The target is phosphoglycerate mutase: MIILRHCESEFNRLYTLTGRDPGVADPCLSAQGREHARRLVHELAGEHITRILVSPFTRALETAAPIAKALGITPEITPLVRERGMYSCDEGSPASALCSAWPRLDFAGLDEIWWSDLPESDRHLQSRVQRFRSFMAAQPASGETLVVSHWWFLLGLCGDSLENGDWRHEHL

The starting antibody Fv, with heavy (HC) and light (LC) chains each numbered sequentially: VH: QVQLVQSGAEVKKPGASVKVSCKAFGYTFPDSHIHWVRQAPGQGLEWVGWILISEAVTNYAQKFQGRVTMTRDTSISTAYMELSRLRSDDTAVYYCARTSAFDPHRFIWGQGTMVTVSS VL: DIQMTQSPSSVSASVGDRVTIACRASESVFLMLNWYQQRPGKAPQLLIYATRYLQSGVPSRFSGSGSGTDFTLTINSLQPEDFATYYCQQVLVVPLTFGGGTKLEIK

Co-folded model of the target and the binder:
Amino acid sequence: MIILRHCESEFNRLYTLTGRDPGVADPCLSAQGREHARRLVHELAGEHITRILVSPFTRALETAAPIAKALGITPEITPLVRERGMYSCDEGSPASALCSAWPRLDFAGLDEIWWSDLPESDRHLQSRVQRFRSFMAAQPASGETLVVSHWWFLLGLCGDSLENGDWRHEHL
Amino acid sequence: QVQLVQSGAEVKKPGASVKVSCKAFGYTFPDSHIHWVRQAPGQGLEWVGWILISEAVTNYAQKFQGRVTMTRDTSISTAYMELSRLRSDDTAVYYCARTSAFDPHRFIWGQGTMVTVSS
Amino acid sequence: DIQMTQSPSSVSASVGDRVTIACRASESVFLMLNWYQQRPGKAPQLLIYATRYLQSGVPSRFSGSGSGTDFTLTINSLQPEDFATYYCQQVLVVPLTFGGGTKLEIK
Repeated sequence: MIILRHCESEFNRLYTLTGRDPGVADPCLSAQGREHARRLVHELAGEHITRILVSPFTRALETAAPIAKALGITPEITPLVRERGMYSCDEGSPASALCSAWPRLDFAGLDEIWWSDLPESDRHLQSRVQRFRSFMAAQPASGETLVVSHWWFLLGLCGDSLENGDWRHEHL
Repeated sequence: QVQLVQSGAEVKKPGASVKVSCKAFGYTFPDSHIHWVRQAPGQGLEWVGWILISEAVTNYAQKFQGRVTMTRDTSISTAYMELSRLRSDDTAVYYCARTSAFDPHRFIWGQGTMVTVSS
Repeated sequence: DIQMTQSPSSVSASVGDRVTIACRASESVFLMLNWYQQRPGKAPQLLIYATRYLQSGVPSRFSGSGSGTDFTLTINSLQPEDFATYYCQQVLVVPLTFGGGTKLEIK
């Protein structure tokens, strides 16, 4: 599979400038983050991608959107790959609000309140990572899947830190 | 390979100022924080502050507010820390360290600059 | 500001021993904690980030654990090159404060 950390969000931008949590729930991408997401279309053009799994956080959905459009693939929403509950940005938008904002995406399997408690324990995160590994192991052609996720989740999954907009191949 | 190279040792009198340089190699310089950390002889590590290179935005530890100035020159990939009104207890090794603007967790350290303040 | 407290301040151990070093934050830093190794006369080097993830090139005998306010660095099967001073640092919020250090001496 290919793992991708979402591009720079408005939370990331403000945190970088101030060194403090800016108190922004479910942020959108920054202007720089949106530009980076458009560039990812070209970076991934040589990769064989037939499926996109994406976190329900707005910053992940916005990262996936230009890639999904270019590939003609409808992203599938999974809360398994959501960020670890930690900062203000890790409070999500309710599923009903996401349905309104993203009418072409399917949120039917998502609970109204789907994000993790703040703080999410390390045990809970590791359990989610293992559930995701088991899910992917049961999927046909998992090597053709792009997974759009977050820093803590991907750190737990692959053992390495990714920067905003970084991607790599990961074997299960 | 990310590398930070600092200017050489300095000897200063009390009341003077010192300016330490930190030259960066092997990465896109504007996409980083440069932190400054000091260590007095036989003592622990003390965070002085950081500069976000792209914006020249600074954050200083309260202890140093009013005496420290962090700057950069992006044309030569170099960050600077200037400490004024030096006292003997400012004698320390001064390190610069880099983190990515997008991943603030992983510090990459320079070799350090010894600053000695003595009459 | 978040104060970081390390214990013990020093420890003596033999090659092959298991050593643990504690770090406590004055308030929760979640998992935003780094460990550094500093050999005599050298710059600090990142050992562990995000509480338990090894920096590239760090031997697997090093491990980190904890969350919130209480953290532990463990060295299994101590080697001669491990004599150094070890520091924790919180990286949640500025100022990015360090613990007081733990000096590890090899007998």

The structures and binding effects described here may be plausible, but all are computed and none is measured.

The first candidate carries LC V94Q, at a CDR-L3 valine that rests against target G19. Predicted binding is weaker than for the parent sequence, the best design so far. The glutamine only grazes G19, and nearby LC L92 loses its backbone hydrogen bond to target Y15. A longer, polar side chain probably sits less snugly against this target loop.

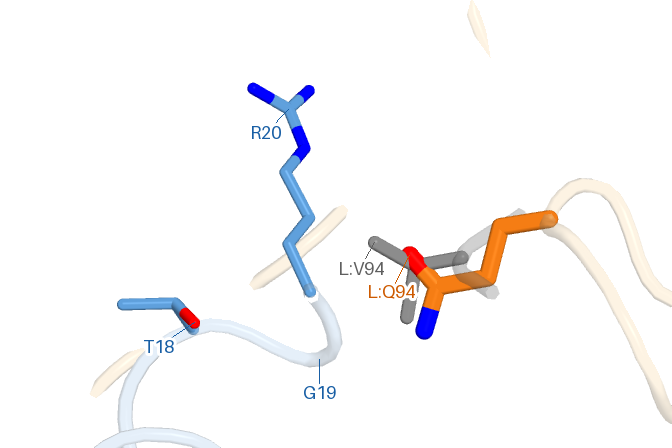
LC V94Q beside target T18, G19 and R20, with the old side chain gray, the new one orange and target residues blue. Only one of the repeated predictions is pictured each time, with dashes for its possible hydrogen bonds; only those that persist from model to model count as bonds in the text.

HC W50L replaces a CDR-H2 tryptophan that makes only glancing contact with target T16 through G19. The candidate ranks lower. Leucine packs against T16, but the binder shifts: HC D31 reaches target Q32, H36 and R39, while HC H33 loses its hydrogen bond to T16, and HC E55 and H105 come away from target L17 and W151, respectively. The tryptophan's bulk may hold the surrounding binder loops in position.

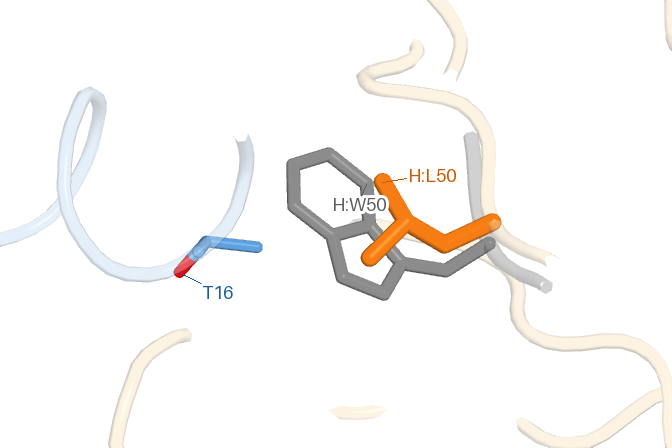
HC W50L near target T16, with the old binder laid onto the new pose.

LC R52E reverses the charge of a CDR-L2 residue that forms a salt bridge with target D122. Predicted binding is about the same, and the parent sequence stays. The glutamate puts a like charge near D122, but HC R106 gains a salt bridge to target D160 and a hydrogen bond to S161. Along with some rearranged packing, these may offset the local cost.

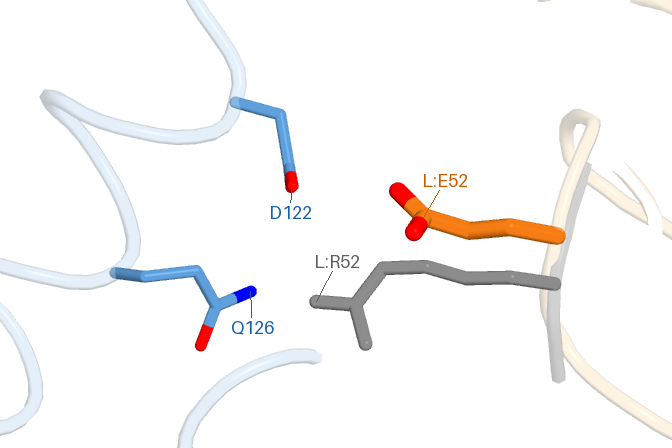
LC R52E with target D122 and Q126.

The next candidate combines HC W50S and HC F102L. W50 skims target T16 through G19, while F102, in CDR-H3, lies against target E8, E163 and N164 and hydrogen-bonds through its backbone to R5. The result is a large predicted loss. No reliable pose emerges, so contacts cannot explain it, and neither mutation can be blamed alone.

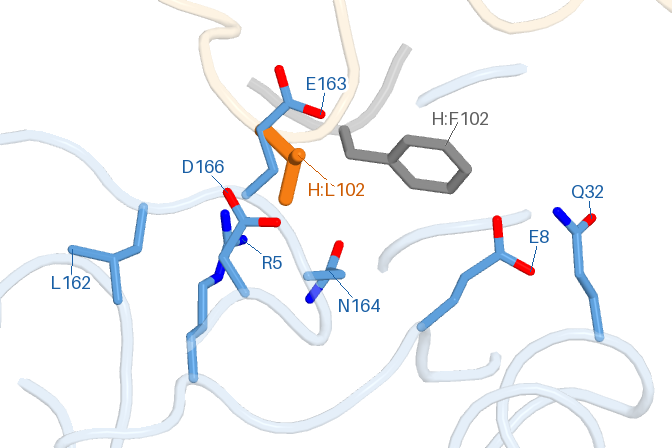
HC F102L laid onto the earlier design's pose, near target R5, E8, E163 and N164.

HC N59P comes paired with LC Y53H. The CDR-H2 asparagine hardly reaches target T18, and the CDR-L2 tyrosine leans on L155 in a target helix. This candidate ranks far lower and cannot be placed on the target with confidence. Proline might distort the backbone, or histidine might cover the leucine less well, but the pair does not separate these possibilities.

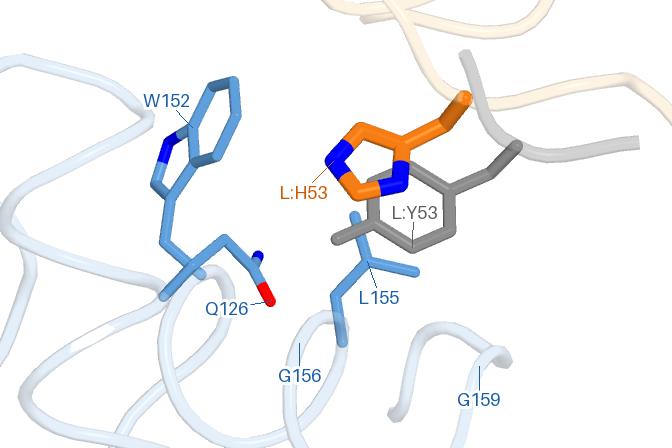
LC Y53H with target Q126, W152, L155, G156 and G159.

LC F30G and LC L92K are made together. F30, in CDR-L1, rests on target M86 and P119, while L92, in CDR-L3, lies against target Y87 and hydrogen-bonds through its backbone to Y15. Predicted binding is far weaker, with no trustworthy pose to show why. Glycine removes a ring from a hydrophobic patch and lysine brings a charge beside an aromatic residue, so either mutation could contribute.

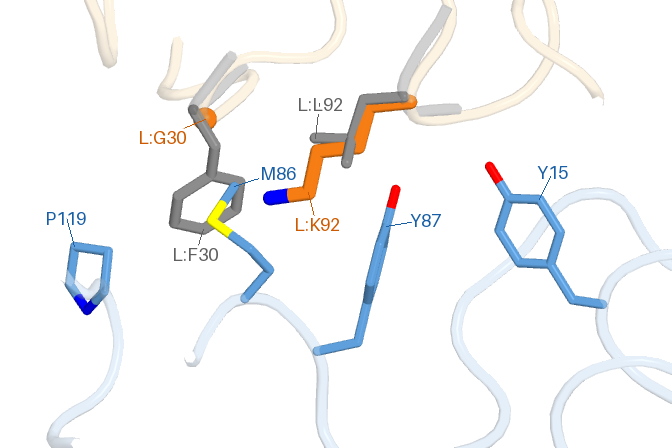
LC L92K and LC F30G with target Y15, M86, Y87 and P119.

LC V94Y puts an aromatic ring in place of the valine that meets target G19. Predicted binding is much weaker, and the binding geometry is uncertain. Taken with V94Q, this suggests that the spot beside the target glycine suits a compact side chain and has little room for a larger one.

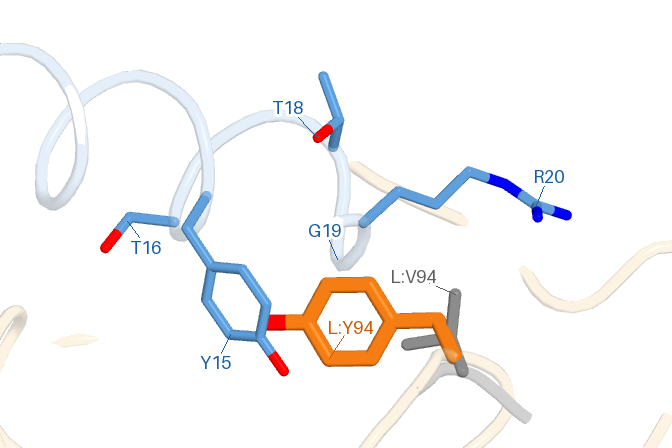
LC V94Y with target Y15, T16, T18, G19 and R20.

Another pairing joins HC A101S with LC Y53Q. The CDR-H3 alanine's backbone hydrogen-bonds to target T16, and the tyrosine covers target L155. A large predicted loss follows, with no dependable structure to inspect. Both candidates that replace Y53 fare badly, hinting that its ring matters against the hydrophobic leucine, though each carries a second mutation.

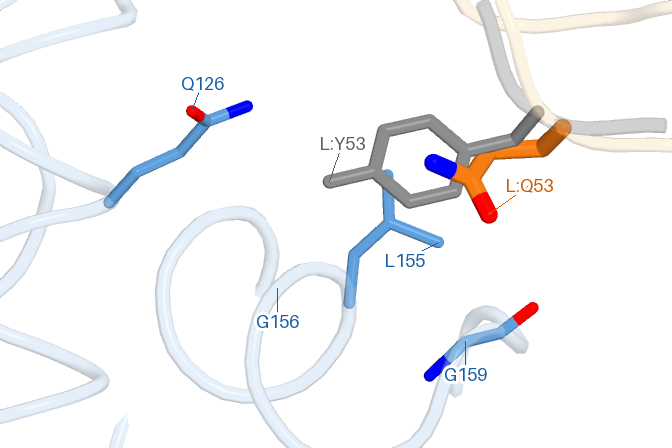
LC Y53Q with target Q126, L155, G156 and G159.

HC D103E adds a methylene to the CDR-H3 aspartate that hydrogen-bonds to target S161. The candidate ranks far below the parent sequence, and its pose is unresolved. Since the charge is unchanged, the likely issue is reach: the shorter side chain may place its carboxylate just where the serine can meet it.

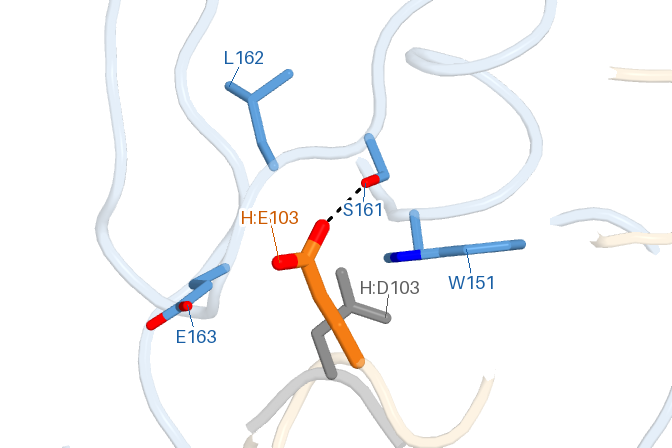
HC D103E with target W151, S161, L162 and E163.

LC M32F changes a CDR-L1 methionine nestled against target M86 and W152. Predicted binding is weaker. Phenylalanine keeps both partners and adds target Y87, while HC V57 loses touch with target L17. The contacts offer no clear explanation, although a rigid ring may fit less comfortably than flexible methionine.

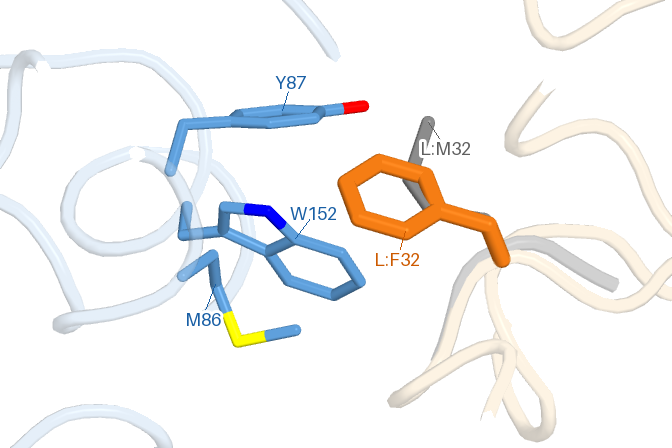
LC M32F with target M86, Y87 and W152.

HC F102S alters the phenylalanine that lies against target E8, E163 and N164 and bonds through its backbone to R5. It brings a large predicted gain and becomes part of the parent sequence. Serine retains the R5 bond and adds hydrogen bonds to E163 and the backbone of N164, although HC V57 leaves target L17. A small hydroxyl group probably suits this polar, acidic patch better than a hydrophobic ring.

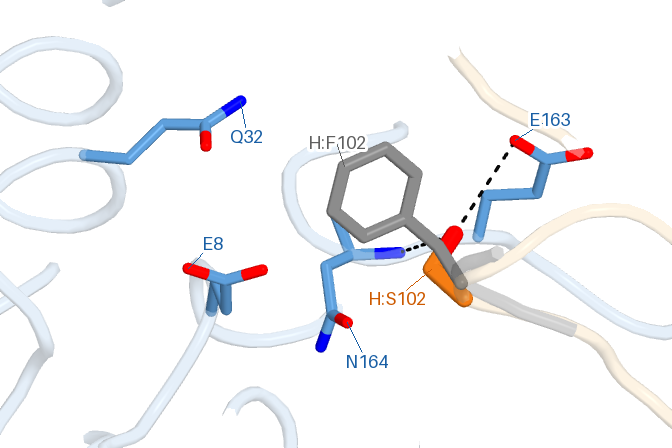
HC F102S with target E8, Q32, E163 and N164.

On that background, HC I34M is combined with LC L92K. I34, in CDR-H1, has no persistent target contact, while L92 packs against target Y87 and makes a backbone hydrogen bond to Y15. The ranking is essentially unchanged, and neither mutation is kept. Lysine preserves the backbone bond but gives up the Y87 packing, perhaps balanced by new contacts from HC D103 to target W151 and from HC R106 to target D160. The tolerance of L92K here points toward LC F30G as the cause of that pair's earlier loss, though the backgrounds differ.

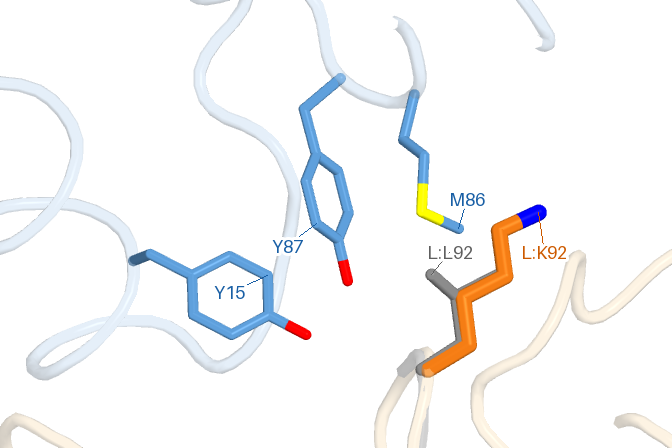
LC L92K with target Y15, M86 and Y87.

HC A101T changes the alanine whose backbone hydrogen-bonds to target T16. Predicted binding is stronger, and the mutation is carried forward. Threonine packs against T16 in place of that bond. HC S102 also settles against target E163, HC D103 hydrogen-bonds to target W151, and HC R106 forms a salt bridge with target D160. The branched side chain may seat the whole of CDR-H3 better.

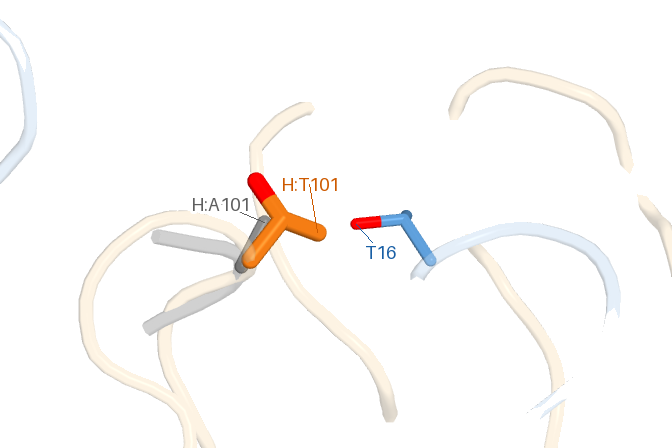
HC A101T with target T16.

LC V93Q replaces a CDR-L3 valine that lies along target R20. The candidate ranks about level with the parent sequence and is set aside. Glutamine maintains the R20 contact, which probably explains why little changes.

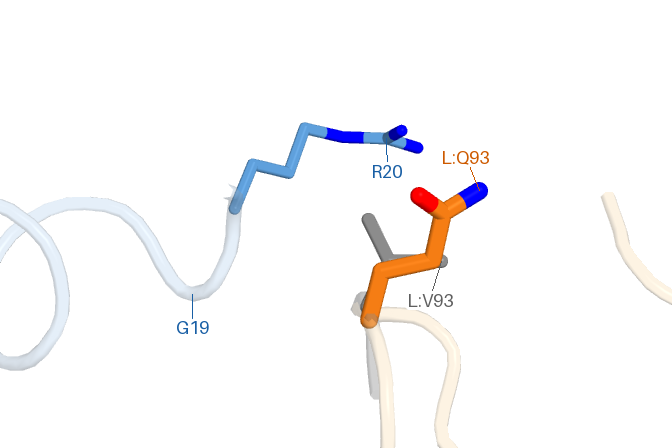
LC V93Q with target G19 and R20.

LC V93L exchanges the same valine, against target R20, for a larger hydrophobic residue. The outcome is a predicted loss. Leucine leaves R20 and only brushes G19, and LC Y49 loses its packing against target W151. Since glutamine is tolerated, the shape of the branch is a likelier cause than length.

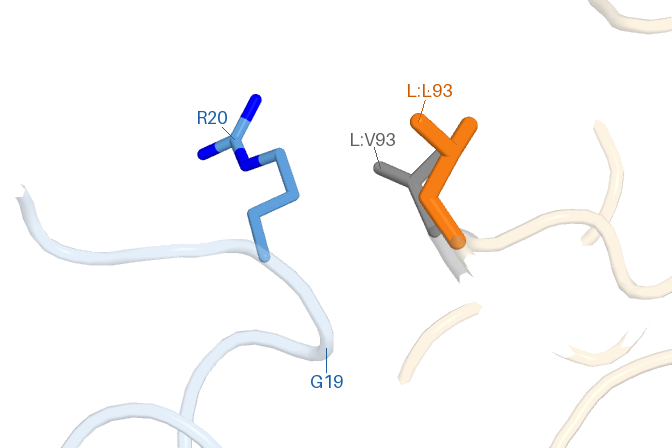
LC V93L with target G19 and R20.

LC L31Y is tried together with LC V93Q. The CDR-L1 leucine touches target R84 and W152, and the valine touches target R20. This candidate ranks higher, and both mutations are kept. Tyrosine holds the leucine's contacts, extends to target S121 and D122, and hydrogen-bonds to the D122 backbone, while glutamine stays on R20. Because V93Q alone is neutral on the same parent sequence, the predicted gain most likely comes from the tyrosine's longer reach and polar tip.

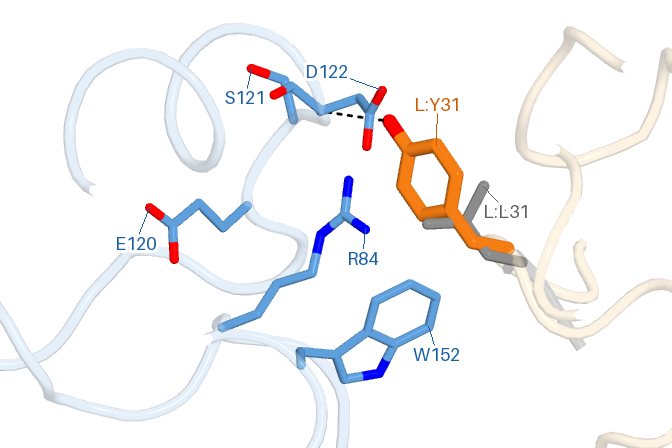
LC L31Y with target R84, E120, S121, D122 and W152.

The best design overall carries HC A101T, HC F102S, LC L31Y and LC V93Q. It ranks far above the start and has a confidently predicted interface: VH: QVQLVQSGAEVKKPGASVKVSCKAFGYTFPDSHIHWVRQAPGQGLEWVGWILISEAVTNYAQKFQGRVTMTRDTSISTAYMELSRLRSDDTAVYYCARTSTSDPHRFIWGQGTMVTVSS VL: DIQMTQSPSSVSASVGDRVTIACRASESVFYMLNWYQQRPGKAPQLLIYATRYLQSGVPSRFSGSGSGTDFTLTINSLQPEDFATYYCQQVLQVPLTFGGGTKLEIK

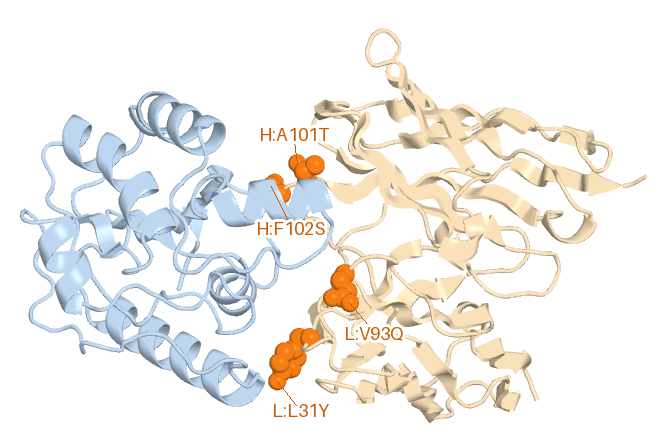
The whole final complex, with the target pale blue, the binder pale orange and side chains that differ from the start as orange spheres.

Against this target, the predictions favor compact, polar residues in the middle of CDR-H3: threonine at HC 101 against target T16, serine at HC 102 beside target E163 and N164, and aspartate at HC 103 bonding to target W151 and S161. HC R106 complements them by pairing with target D160. On the light chain they favor tyrosine at LC 31, spanning target R84, W152 and D122, flexible methionine at LC 32 against target M86, and a small valine at LC 94 against target G19. LC 93 accepts valine or glutamine, both of which stay on target R20. The rings of LC F30 and Y53 appear worth keeping, though that evidence comes only from paired mutations. The predictions argue against a hydrophobic ring at HC 102, a longer acid at HC 103, smaller replacements for HC W50, phenylalanine at LC 32, leucine at LC 93 and larger side chains at LC 94.